A methionine on a helix near the end of the target, a SnoaL-like domain-containing protein from Mycobacteriales, lay at the heart of the site covered by an antibody Fv. All structures and binding effects described here were computed rather than measured.

Target sequence: MNATTTVAALLDAENVRDLRAMEQLLDPAVTFEMPFAPGGDMSVTGRDQLLALLSDSLDAENGTFVDWRLDVSALYETSTPGVVFAEYAAEAVTRFGMTYRQAYVARFSVRGGSVTWWREWFNPEPLAAVMSETA

Starting Fv: VH: DVQLQESGPGLVKPSQSLSLTCTVTGYSILSNSLWNWIRQFPGNELEWMGYIDLFGITSYNPSLKSRISITRDTSKNQFFLQLNPVTTEDTATYYCARMALNKRSPDYWGQGTLVTVSA VL: DIKMTQSPSLMSASPGEKVTMTCSASSSVSHVYWYQQKPRSSPKPWIYLTSNLQSGVPARFSGSGSGTSYSLTISSMEAEDAATYYCQQATINPFTFGAGTKLEIK

In silico complex, binder last:
């Protein structure tokens, strides 16, 4: 599976909240980065920890979001083998009825059909609003 | 599976700083949860003090905002309470607690630690 | 601050009796949460999002309400239900608790 196909499969799995499929596409030592996270640059290392975070957000029964959709508008091959950029957007609703709309640009590193590095740039304000809804 | 354990001094003098540690096991504090401090006074009244979230952003009870600081050490899977300065009115049992966003309430509590503020 | 007023502050019930206690908010909240506390124990989550029972909570418990008026009901009192029950709102900072209803067995 080439790098672009791997990234497309990962984002398709996220769109339908298939965490088991996502697990199969993530390297055990994957790094996930959010340079513009609320509160500043943040990273999560390791597939198990990344999947735990994704489950807290996306699990159909217990996750923060009761309705989650991703729309991937572009995938870009780069001159660096295994490095792919993507543009995608999320639209979702939280369990308390807040609409979440977000646009992302992300950089992926892929090796052997698995994502090893996922860096996601996004507007921190919509995510901060979701996190503060409980306050 | 998820366990929270409070630790720190049980006795603090007025005008000094109260510092407590919550050690979390069986679950990462780098999660989509809120990490809270809650206290219960000798008359059993409960007071939410504040939380720190996944991103290190805090939310505090306005009644405490000039005295409270909640911080964390993600490498040790711990978060901390500092209340400075304290008075005898801060004598209470202090709990740390996880609030899962999907439930909007503290769903795992530590066993609590009594802190007495006395000269 | 949203004040949570619980009533009654103290009540007794015989085994098998229906028990209802109330929680009033000083302004509208989205949901109320209930905790059971027994002596020398931390509060235990009991009911979340107004009406959902935490895992392990007996089916004889129920929660209801909306806006400013909420209640916890035990359809048939059992001795193990003797405890103090607290309600809480988490709609607006600061999150606030009621003063509790102490429920005793007759």
């Amino acid at each position: 599976m080439n790098a672009t196909t791997t990234v497309a499969a990962l984002l398709d799995a996220e769109n339908v909240r298939d965490l088991r499929a996502m697990e199969q596409l993530l390297d055990p030592a994957v790094t996930f980065e959010m340079p513009f996270a609320p509160g500043g640059d943040m990273s999560v290392t390791g597939r198990d920890q990344l999947l735990a975070l994704l489950s807290d957000s996306l699990d159909a029964e217990n996750g923060t979001f009761v309705d989650w959709r991703l729309d991937v508008s572009a995938l870009y091959e780069t001159s660096t083998p295994g490095v792919v950029f993507a543009e995608y957007a999320a639209e979702a609703v939280t369990r308390f009825g807040m609409t979440y709309r977000q646009a992302y640009v992300a950089r992926f590193s892929v090796r052997g059909g698995s994502v090893t590095w996922w860096r996601e740039w996004f507007n921190p304000e919509p995510l901060a609003a979701v996190m503060s809804e409980t306050a | 599976d998820v366990q929270l354990q409070e630790s720190g001094p049980g006795l603090v003098k007025p005008s000094q700083s109260l510092s407590l540690t919550c050690t979390v096991t069986g679950y990462s504090i780098l999660s989509n949860s809120l990490w809270n401090w809650i206290r219960q006074f000798p008359g059993n009244e409960l007071e939410w003090m504040g939380y720190i979230d996944l991103f290190g952003i805090t939310s505090y009870n306005p009644s405490l905002k000039s005295r409270i600081s909640i911080t964390r050490d993600t490498s040790k899977n711990q978060f901390f309470l500092q209340l400075n300065p304290v008075t005898t009115e801060d004598t209470a049992t202090y709990y740390c607690a996880r609030m899962a966003l999907n439930k909007r309430s503290p769903d795992y509590w530590g066993q609590g630690t009594l802190v007495t503020v006395s000269a | 601050d949203i004040k949570m007023t619980q009533s009654p502050s103290l009540m007794s019930a015989s085994p098998g009796e229906k028990v209802t206690m109330t929680c009033s908010a000083s302004s509208s909240v989205s949901h109320v949460y209930w905790y059971q506390q027994k002596p020398r124990s931390s509060p235990k989550p009991w009911i979340y999002l107004t009406s959902n029972l935490q895992s392990g909570v007996p089916a004889r418990f129920s929660g209801s309400g909306s806006g400013t008026s909420y209640s916890l009901t035990i359809s048939s009192m059992e001795a193990e239900d003797a405890a103090t029950y607290y309600c809480q709102q988490a709609t607006i900072n600061p999150f606030t608790f009621g003063a509790g209803t102490k429920l005793e067995i007759k």

Numbering is sequential along each chain, and antibody residues are marked VH or VL. That methionine, Met131, met VH Asp53, Phe55 and Leu101. Nearby, the first VH loop hydrogen-bonded to target Gln49, Asp56, Ser57 and Thr64, while VH Arg104 formed a salt bridge with Glu133 in the target's tail.

The first mutant changed VH leucine 34 to isoleucine and VH phenylalanine 55 to isoleucine. The leucine had only grazed target Met131, whereas the phenylalanine lay among target Met34, Ala37, Pro38, Met42, Leu127 and Met131. The pair was predicted to weaken binding greatly, and no reliable pose emerged. Losing the ring from that hydrophobic patch was a plausible cause, though neither substitution was tested alone.

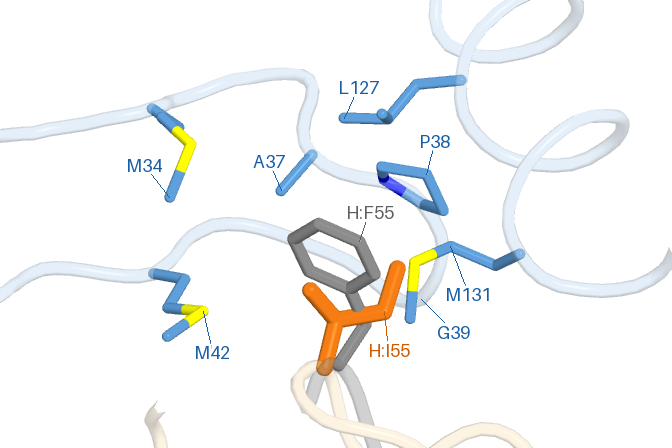
VH phenylalanine 55 (gray) to isoleucine (orange), overlaid on the earlier pose, with target residues including Pro38, Met42 and Met131 in blue. Each close-up shows one of several predicted models, with close polar atoms joined by dashes; the text goes by what most predictions agree on, which may be fewer bonds.

The second mutant combined VH isoleucine 57 to phenylalanine with VL alanine 90 to threonine. The isoleucine had rested against target Pro38 and Gly39, and the alanine had no lasting contact. This Fv was predicted to bind far worse and could not be placed with confidence. Either larger side chain may have crowded its surroundings.

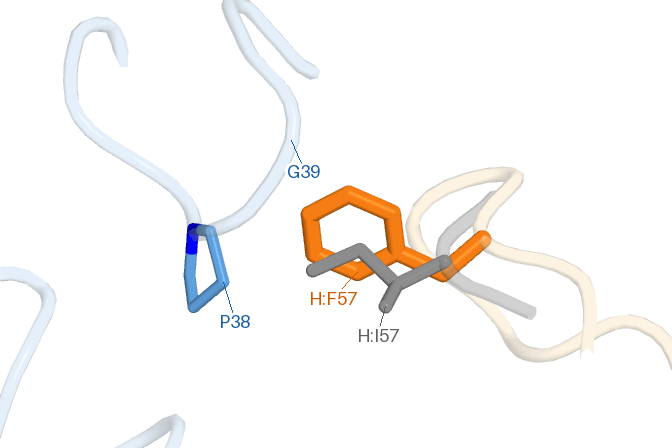
VH isoleucine 57 to phenylalanine, beside target Pro38 and Gly39.

Next came VH aspartate 53 to tryptophan, beside target Met131, with VH phenylalanine 55 to leucine in the hydrophobic patch. The combination was computed to be highly unfavorable and gave no dependable complex. Leucine may have covered the patch poorly, or tryptophan may have been too bulky.

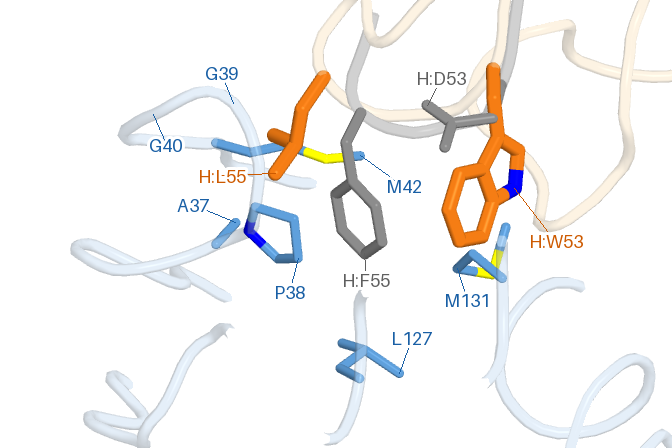
VH phenylalanine 55 to leucine and aspartate 53 to tryptophan, overlaid on the earlier pose near target Pro38, Met42 and Met131.

A single substitution, VH serine 31 to glycine, removed a side chain that only brushed target Leu53 and Asp56. It was expected to reduce affinity sharply, and the pose became uncertain. Such faint contacts did not explain the loss, although glycine might have loosened the loop.

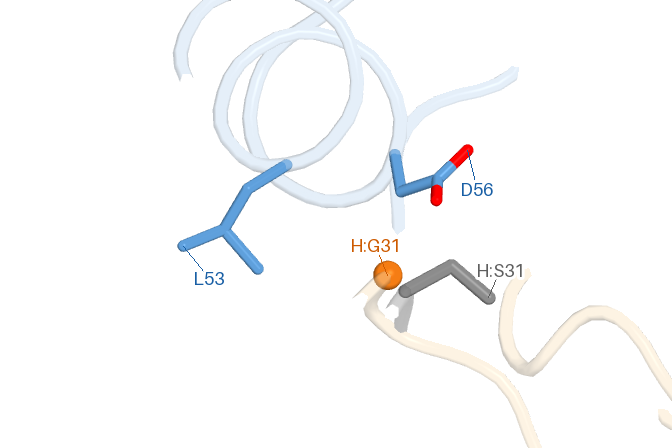
VH serine 31 to glycine, near target Leu53 and Asp56.

The fifth mutant carried VH tyrosine 27 to glutamate, aspartate 53 to threonine and leucine 101 to histidine, plus VL tyrosine 33 to tryptophan. VH Tyr27 had hydrogen-bonded to target Asp56, VH Asp53 and Leu101 had flanked target Met131, and VL Tyr33 had skimmed target Phe96. Much weaker binding was predicted, without a trustworthy pose. Repulsion between the glutamate and Asp56 was one of several possible causes.

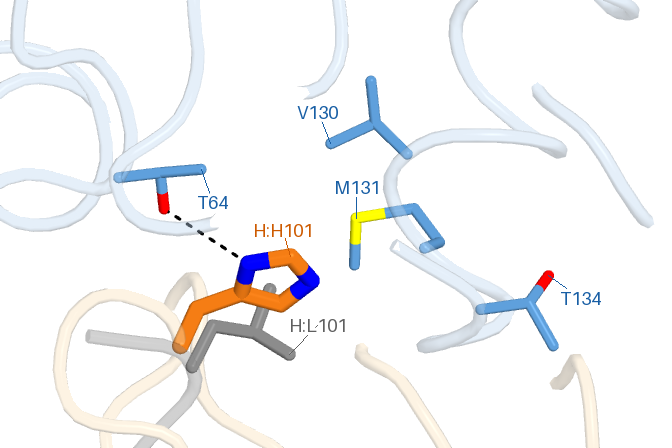
VH leucine 101 to histidine, with target Thr64, Val130, Met131 and Thr134.

VH asparagine 32 to aspartate altered a residue that hydrogen-bonded to target Ser57 and Thr64 and, through its backbone, to Asp56. Predicted binding was essentially unchanged, so the starting Fv remained the best design so far. Aspartate kept those bonds, probably because it has nearly the same shape. Elsewhere, VH Arg104 traded its salt bridge with target Glu133 for a bond to that residue's backbone.

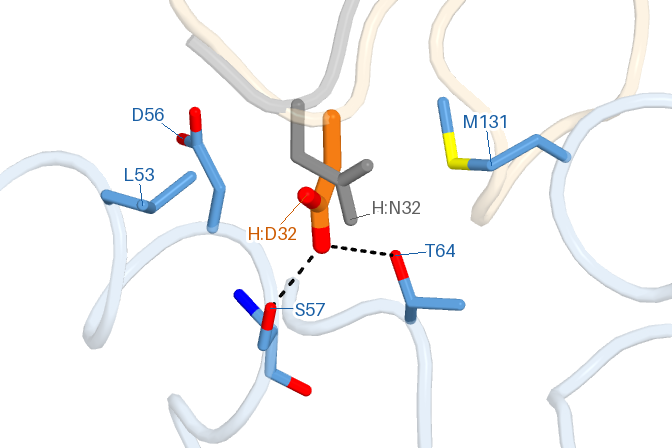
VH asparagine 32 to aspartate, among target Asp56, Ser57 and Thr64.

The seventh mutant changed VH asparagine 102 to serine. The asparagine had bonded to the backbone of target Asn62 and leaned against Arg95. The substitution was expected to enhance affinity greatly and was carried forward. Serine kept the bond and gave up the Arg95 contact, while VH Arg104 gained bonds to the backbone of target Val130 and Glu133 and reached Ala135. The smaller residue may have let the loop settle against the tail.

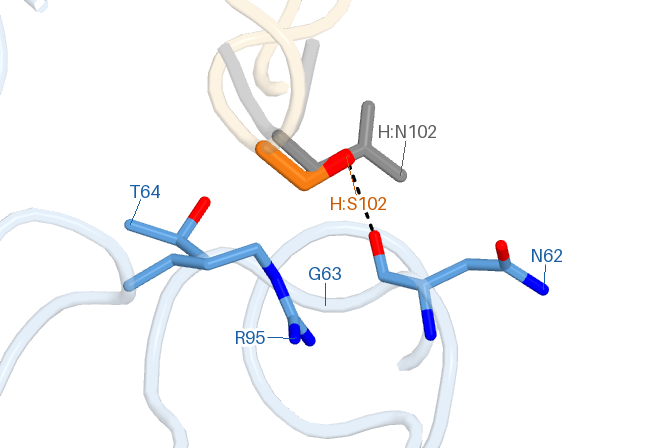
VH asparagine 102 to serine, with target Asn62, Gly63, Thr64 and Arg95.

Onto this background went VH serine 28 to leucine and leucine 30 to threonine, with VL isoleucine 92 to valine and phenylalanine 95 to tyrosine. VH Ser28 had bonded to target Gln49, and VH Leu30 had met target Met42. Both VL residues had touched target Thr134, the isoleucine only faintly. The mutant was predicted to bind far worse and had no settled pose. Losing a hydrogen-bonding group and hydrophobic surface from the same VH loop may have contributed.

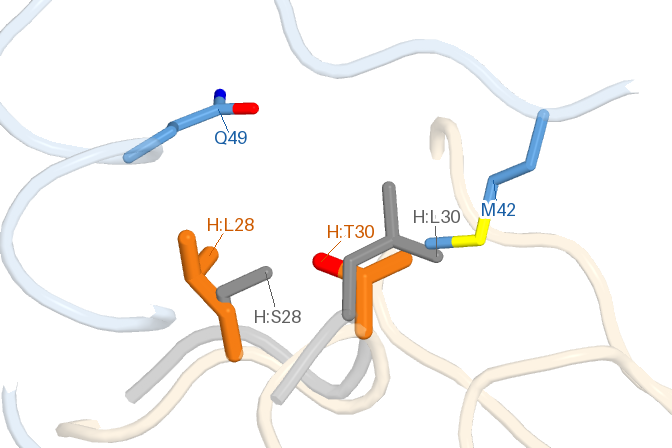
VH leucine 30 to threonine and serine 28 to leucine, near target Met42 and Gln49.

The ninth mutant paired VH asparagine 32 to methionine with VH leucine 34 to histidine. In the best design so far, the asparagine bonded to target Asp56 and Ser57, and the leucine scarcely reached Met131. The pair was predicted to strengthen binding, and both were kept. VH Met32 retained the backbone bond to Asp56 and lay against target Leu53, Asp56, Thr64 and Met131. VH His34 bonded to the Met131 backbone, and VH Leu54 also gained contact with that residue. Fuller enclosure of Met131 probably helped, but the two contributions could not be separated.

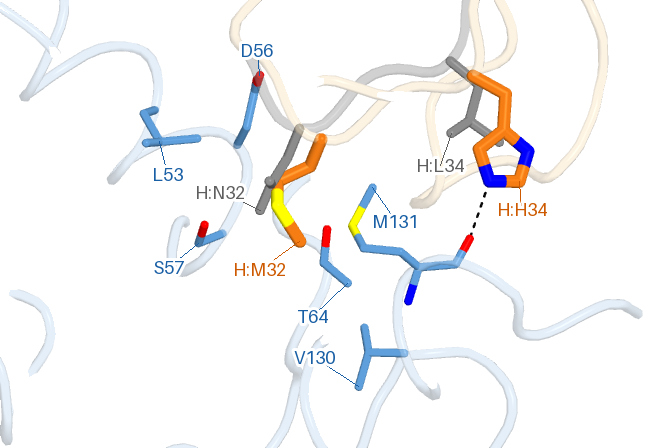
VH asparagine 32 to methionine and leucine 34 to histidine, with target Leu53, Asp56, Thr64 and Met131.

VL histidine 31 to phenylalanine replaced a residue in glancing contact with target Ala135. It was computed to be about neutral and was set aside. The new ring met target Phe96 and Ala135, VL Ser30 bonded to the Ala135 backbone, and VH Ser102 touched target Gly63. These extra contacts apparently added little.

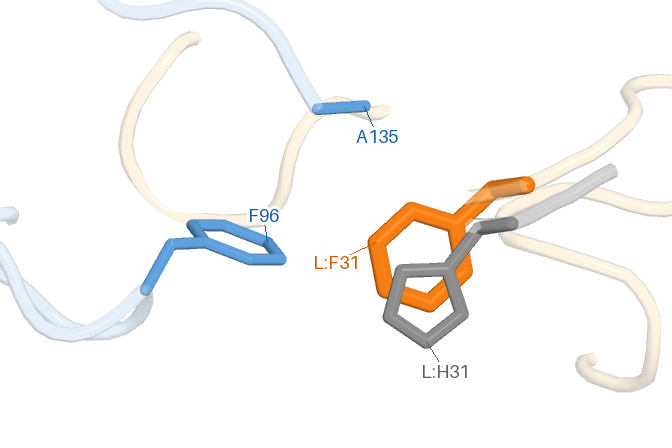
VL histidine 31 to phenylalanine, beside target Phe96 and Ala135.

The eleventh mutant brought together VH leucine 30 to isoleucine, isoleucine 57 to valine and leucine 101 to arginine, plus VL serine 30 to lysine. On the target, the old residues had respectively touched Met42, the Pro38–Gly39 loop, Met131 and, lightly, Ala135. Expected affinity stayed about level, and the set was not adopted. VH Ile30 added target Gln49 and Leu53, and VH Arg101 bonded to the backbone of target Val130 and Ser132 while still meeting Met131. However, VH Val57 lost target Gly39, VH Arg104 lost some contact with target Glu133, and VL Lys30 only grazed target Thr134. Gains and losses may have cancelled.

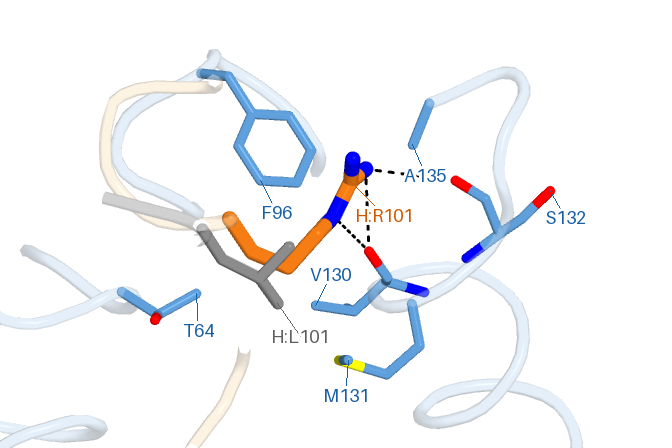
VH leucine 101 to arginine, near target Val130, Met131 and Ser132.

Another mutant changed VH tyrosine 51 to glutamine, leucine 54 to valine, phenylalanine 55 to glutamine and leucine 101 to histidine. All the old residues had bordered target Met131, the tyrosine only loosely. VH Leu54 had also met target Met42 and Leu53, and VH Phe55 had covered the hydrophobic patch. The set was computed to be strongly unfavorable, leaving no credible pose. Smaller or more polar side chains probably suited this greasy surface poorly.

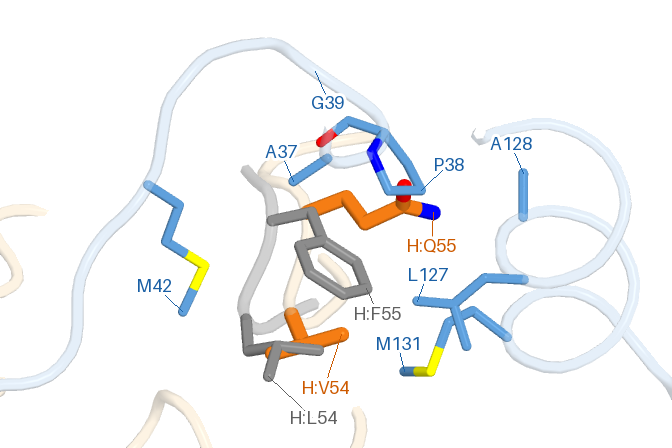
VH phenylalanine 55 to glutamine and leucine 54 to valine, overlaid on the earlier pose near target Pro38, Met42, Leu127 and Met131.

VH tyrosine 27 to arginine was then combined with VH aspartate 53 to tryptophan. The tyrosine had bonded to target Asp56, and the aspartate had adjoined Met131. Together they were expected to reduce affinity greatly. Arginine formed a salt bridge with Asp56 and tryptophan spread over target Pro38, Ala128 and Met131, but VH Met32 lost target Thr64 and VH Arg104 lost some contact with target Glu133. The bulky ring may have displaced the wider interface, although the contacts gave no clear explanation.

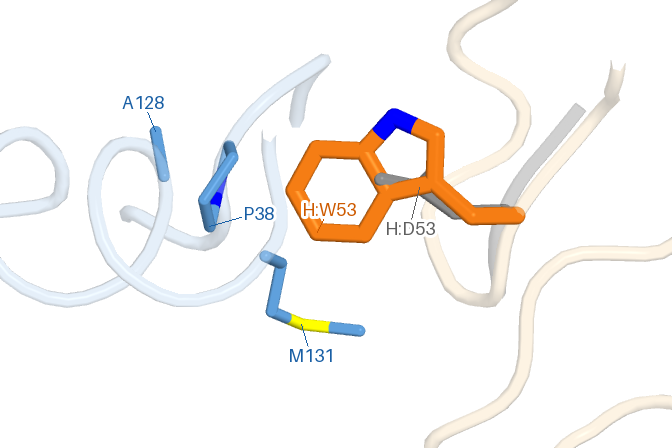
VH aspartate 53 to tryptophan, with target Pro38, Ala128 and Met131.

The fourteenth mutant changed VH leucine 30 to glutamine, where the leucine had rested on target Met42. It was predicted to bind worse. Glutamine still reached Met42, while small shifts elsewhere included VH Arg104 leaving target Ala135. A polar amide was probably a poorer partner for methionine than a hydrocarbon side chain.

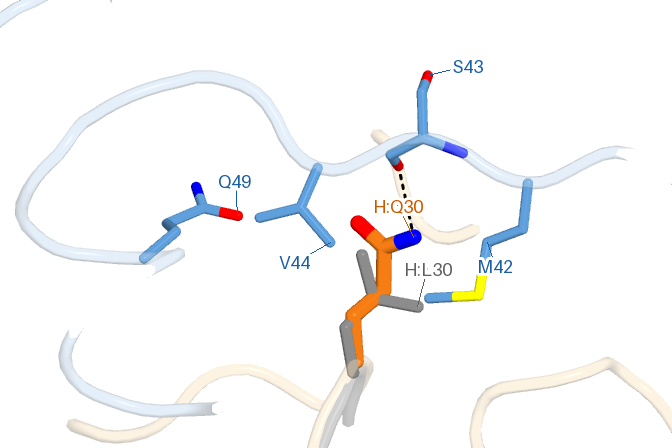
VH leucine 30 to glutamine, near target Met42, Val44 and Gln49.

The next mutant joined VH leucine 30 to isoleucine and arginine 104 to methionine with VL serine 30 to lysine and histidine 31 to phenylalanine. The leucine had touched target Met42, and both VL residues had brushed target Ala135. The arginine had lain along target Phe96, Glu133 and Ala135, with a salt bridge to Glu133 and bonds to the backbone of Val130 and Glu133. The combination was predicted to strengthen binding and was kept.

VH Met104 gave up those polar links but nestled against target Phe96, Glu133, Thr134 and Ala135. VH Ile30 met target Met42 and Gln49, VL Phe31 met target Ala135, VL Lys30 stayed at the fringe, and the VL Ala90 backbone bonded to target Thr134. A closer fit around the tail may have helped. Only the methionine had not already appeared in a neutral mutant, but it was never tested alone, so the gain belonged to the set.

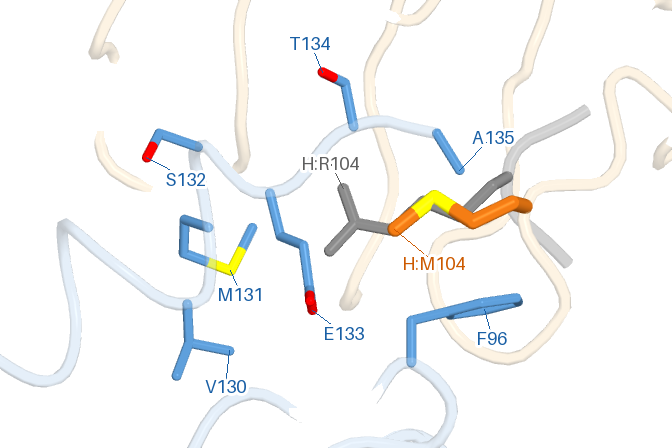
VH arginine 104 to methionine, with target Phe96, Glu133, Thr134 and Ala135.

This mutant was the best overall, with a confidently modelled interface and far better predicted binding than the start. It carried VH Ile30, Met32, His34, Ser102 and Met104, with VL Lys30 and Phe31.

Final Fv: VH: DVQLQESGPGLVKPSQSLSLTCTVTGYSIISMSHWNWIRQFPGNELEWMGYIDLFGITSYNPSLKSRISITRDTSKNQFFLQLNPVTTEDTATYYCARMALSKMSPDYWGQGTLVTVSA VL: DIKMTQSPSLMSASPGEKVTMTCSASSSVKFVYWYQQKPRSSPKPWIYLTSNLQSGVPARFSGSGSGTSYSLTISSMEAEDAATYYCQQATINPFTFGAGTKLEIK

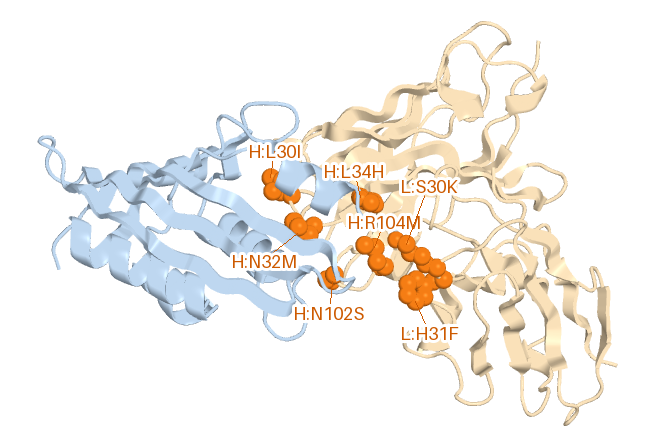
The final complex, with the target pale blue, the Fv pale orange and side chains that differ from the start as orange spheres.

The predictions favored a largely hydrophobic cover over target Met131, Met42 and Pro38: an aromatic ring at VH 55, supported by aliphatic side chains at VH 30, 54, 57 and 101, although arginine at 101 was tolerated in one combination. Methionine at VH 32 together with histidine at VH 34 completed the enclosure of Met131. Around this core, the favored designs kept hydrogen bonds from VH Tyr27 and Ser28 to target Asp56 and Gln49, and a small serine at VH 102, facing the target Asn62 backbone, gave the only gain traceable to a single substitution. Target Phe96 and the tail accepted a nonpolar partner at VH 104 without a salt bridge.

The predictions argued against glycine at VH 31 and glutamine at VH 30. Less certainly, because these changes came only in combinations, they also disfavored replacing VH Phe55 or Tyr27 and placing a large ring at VH 53 or 57.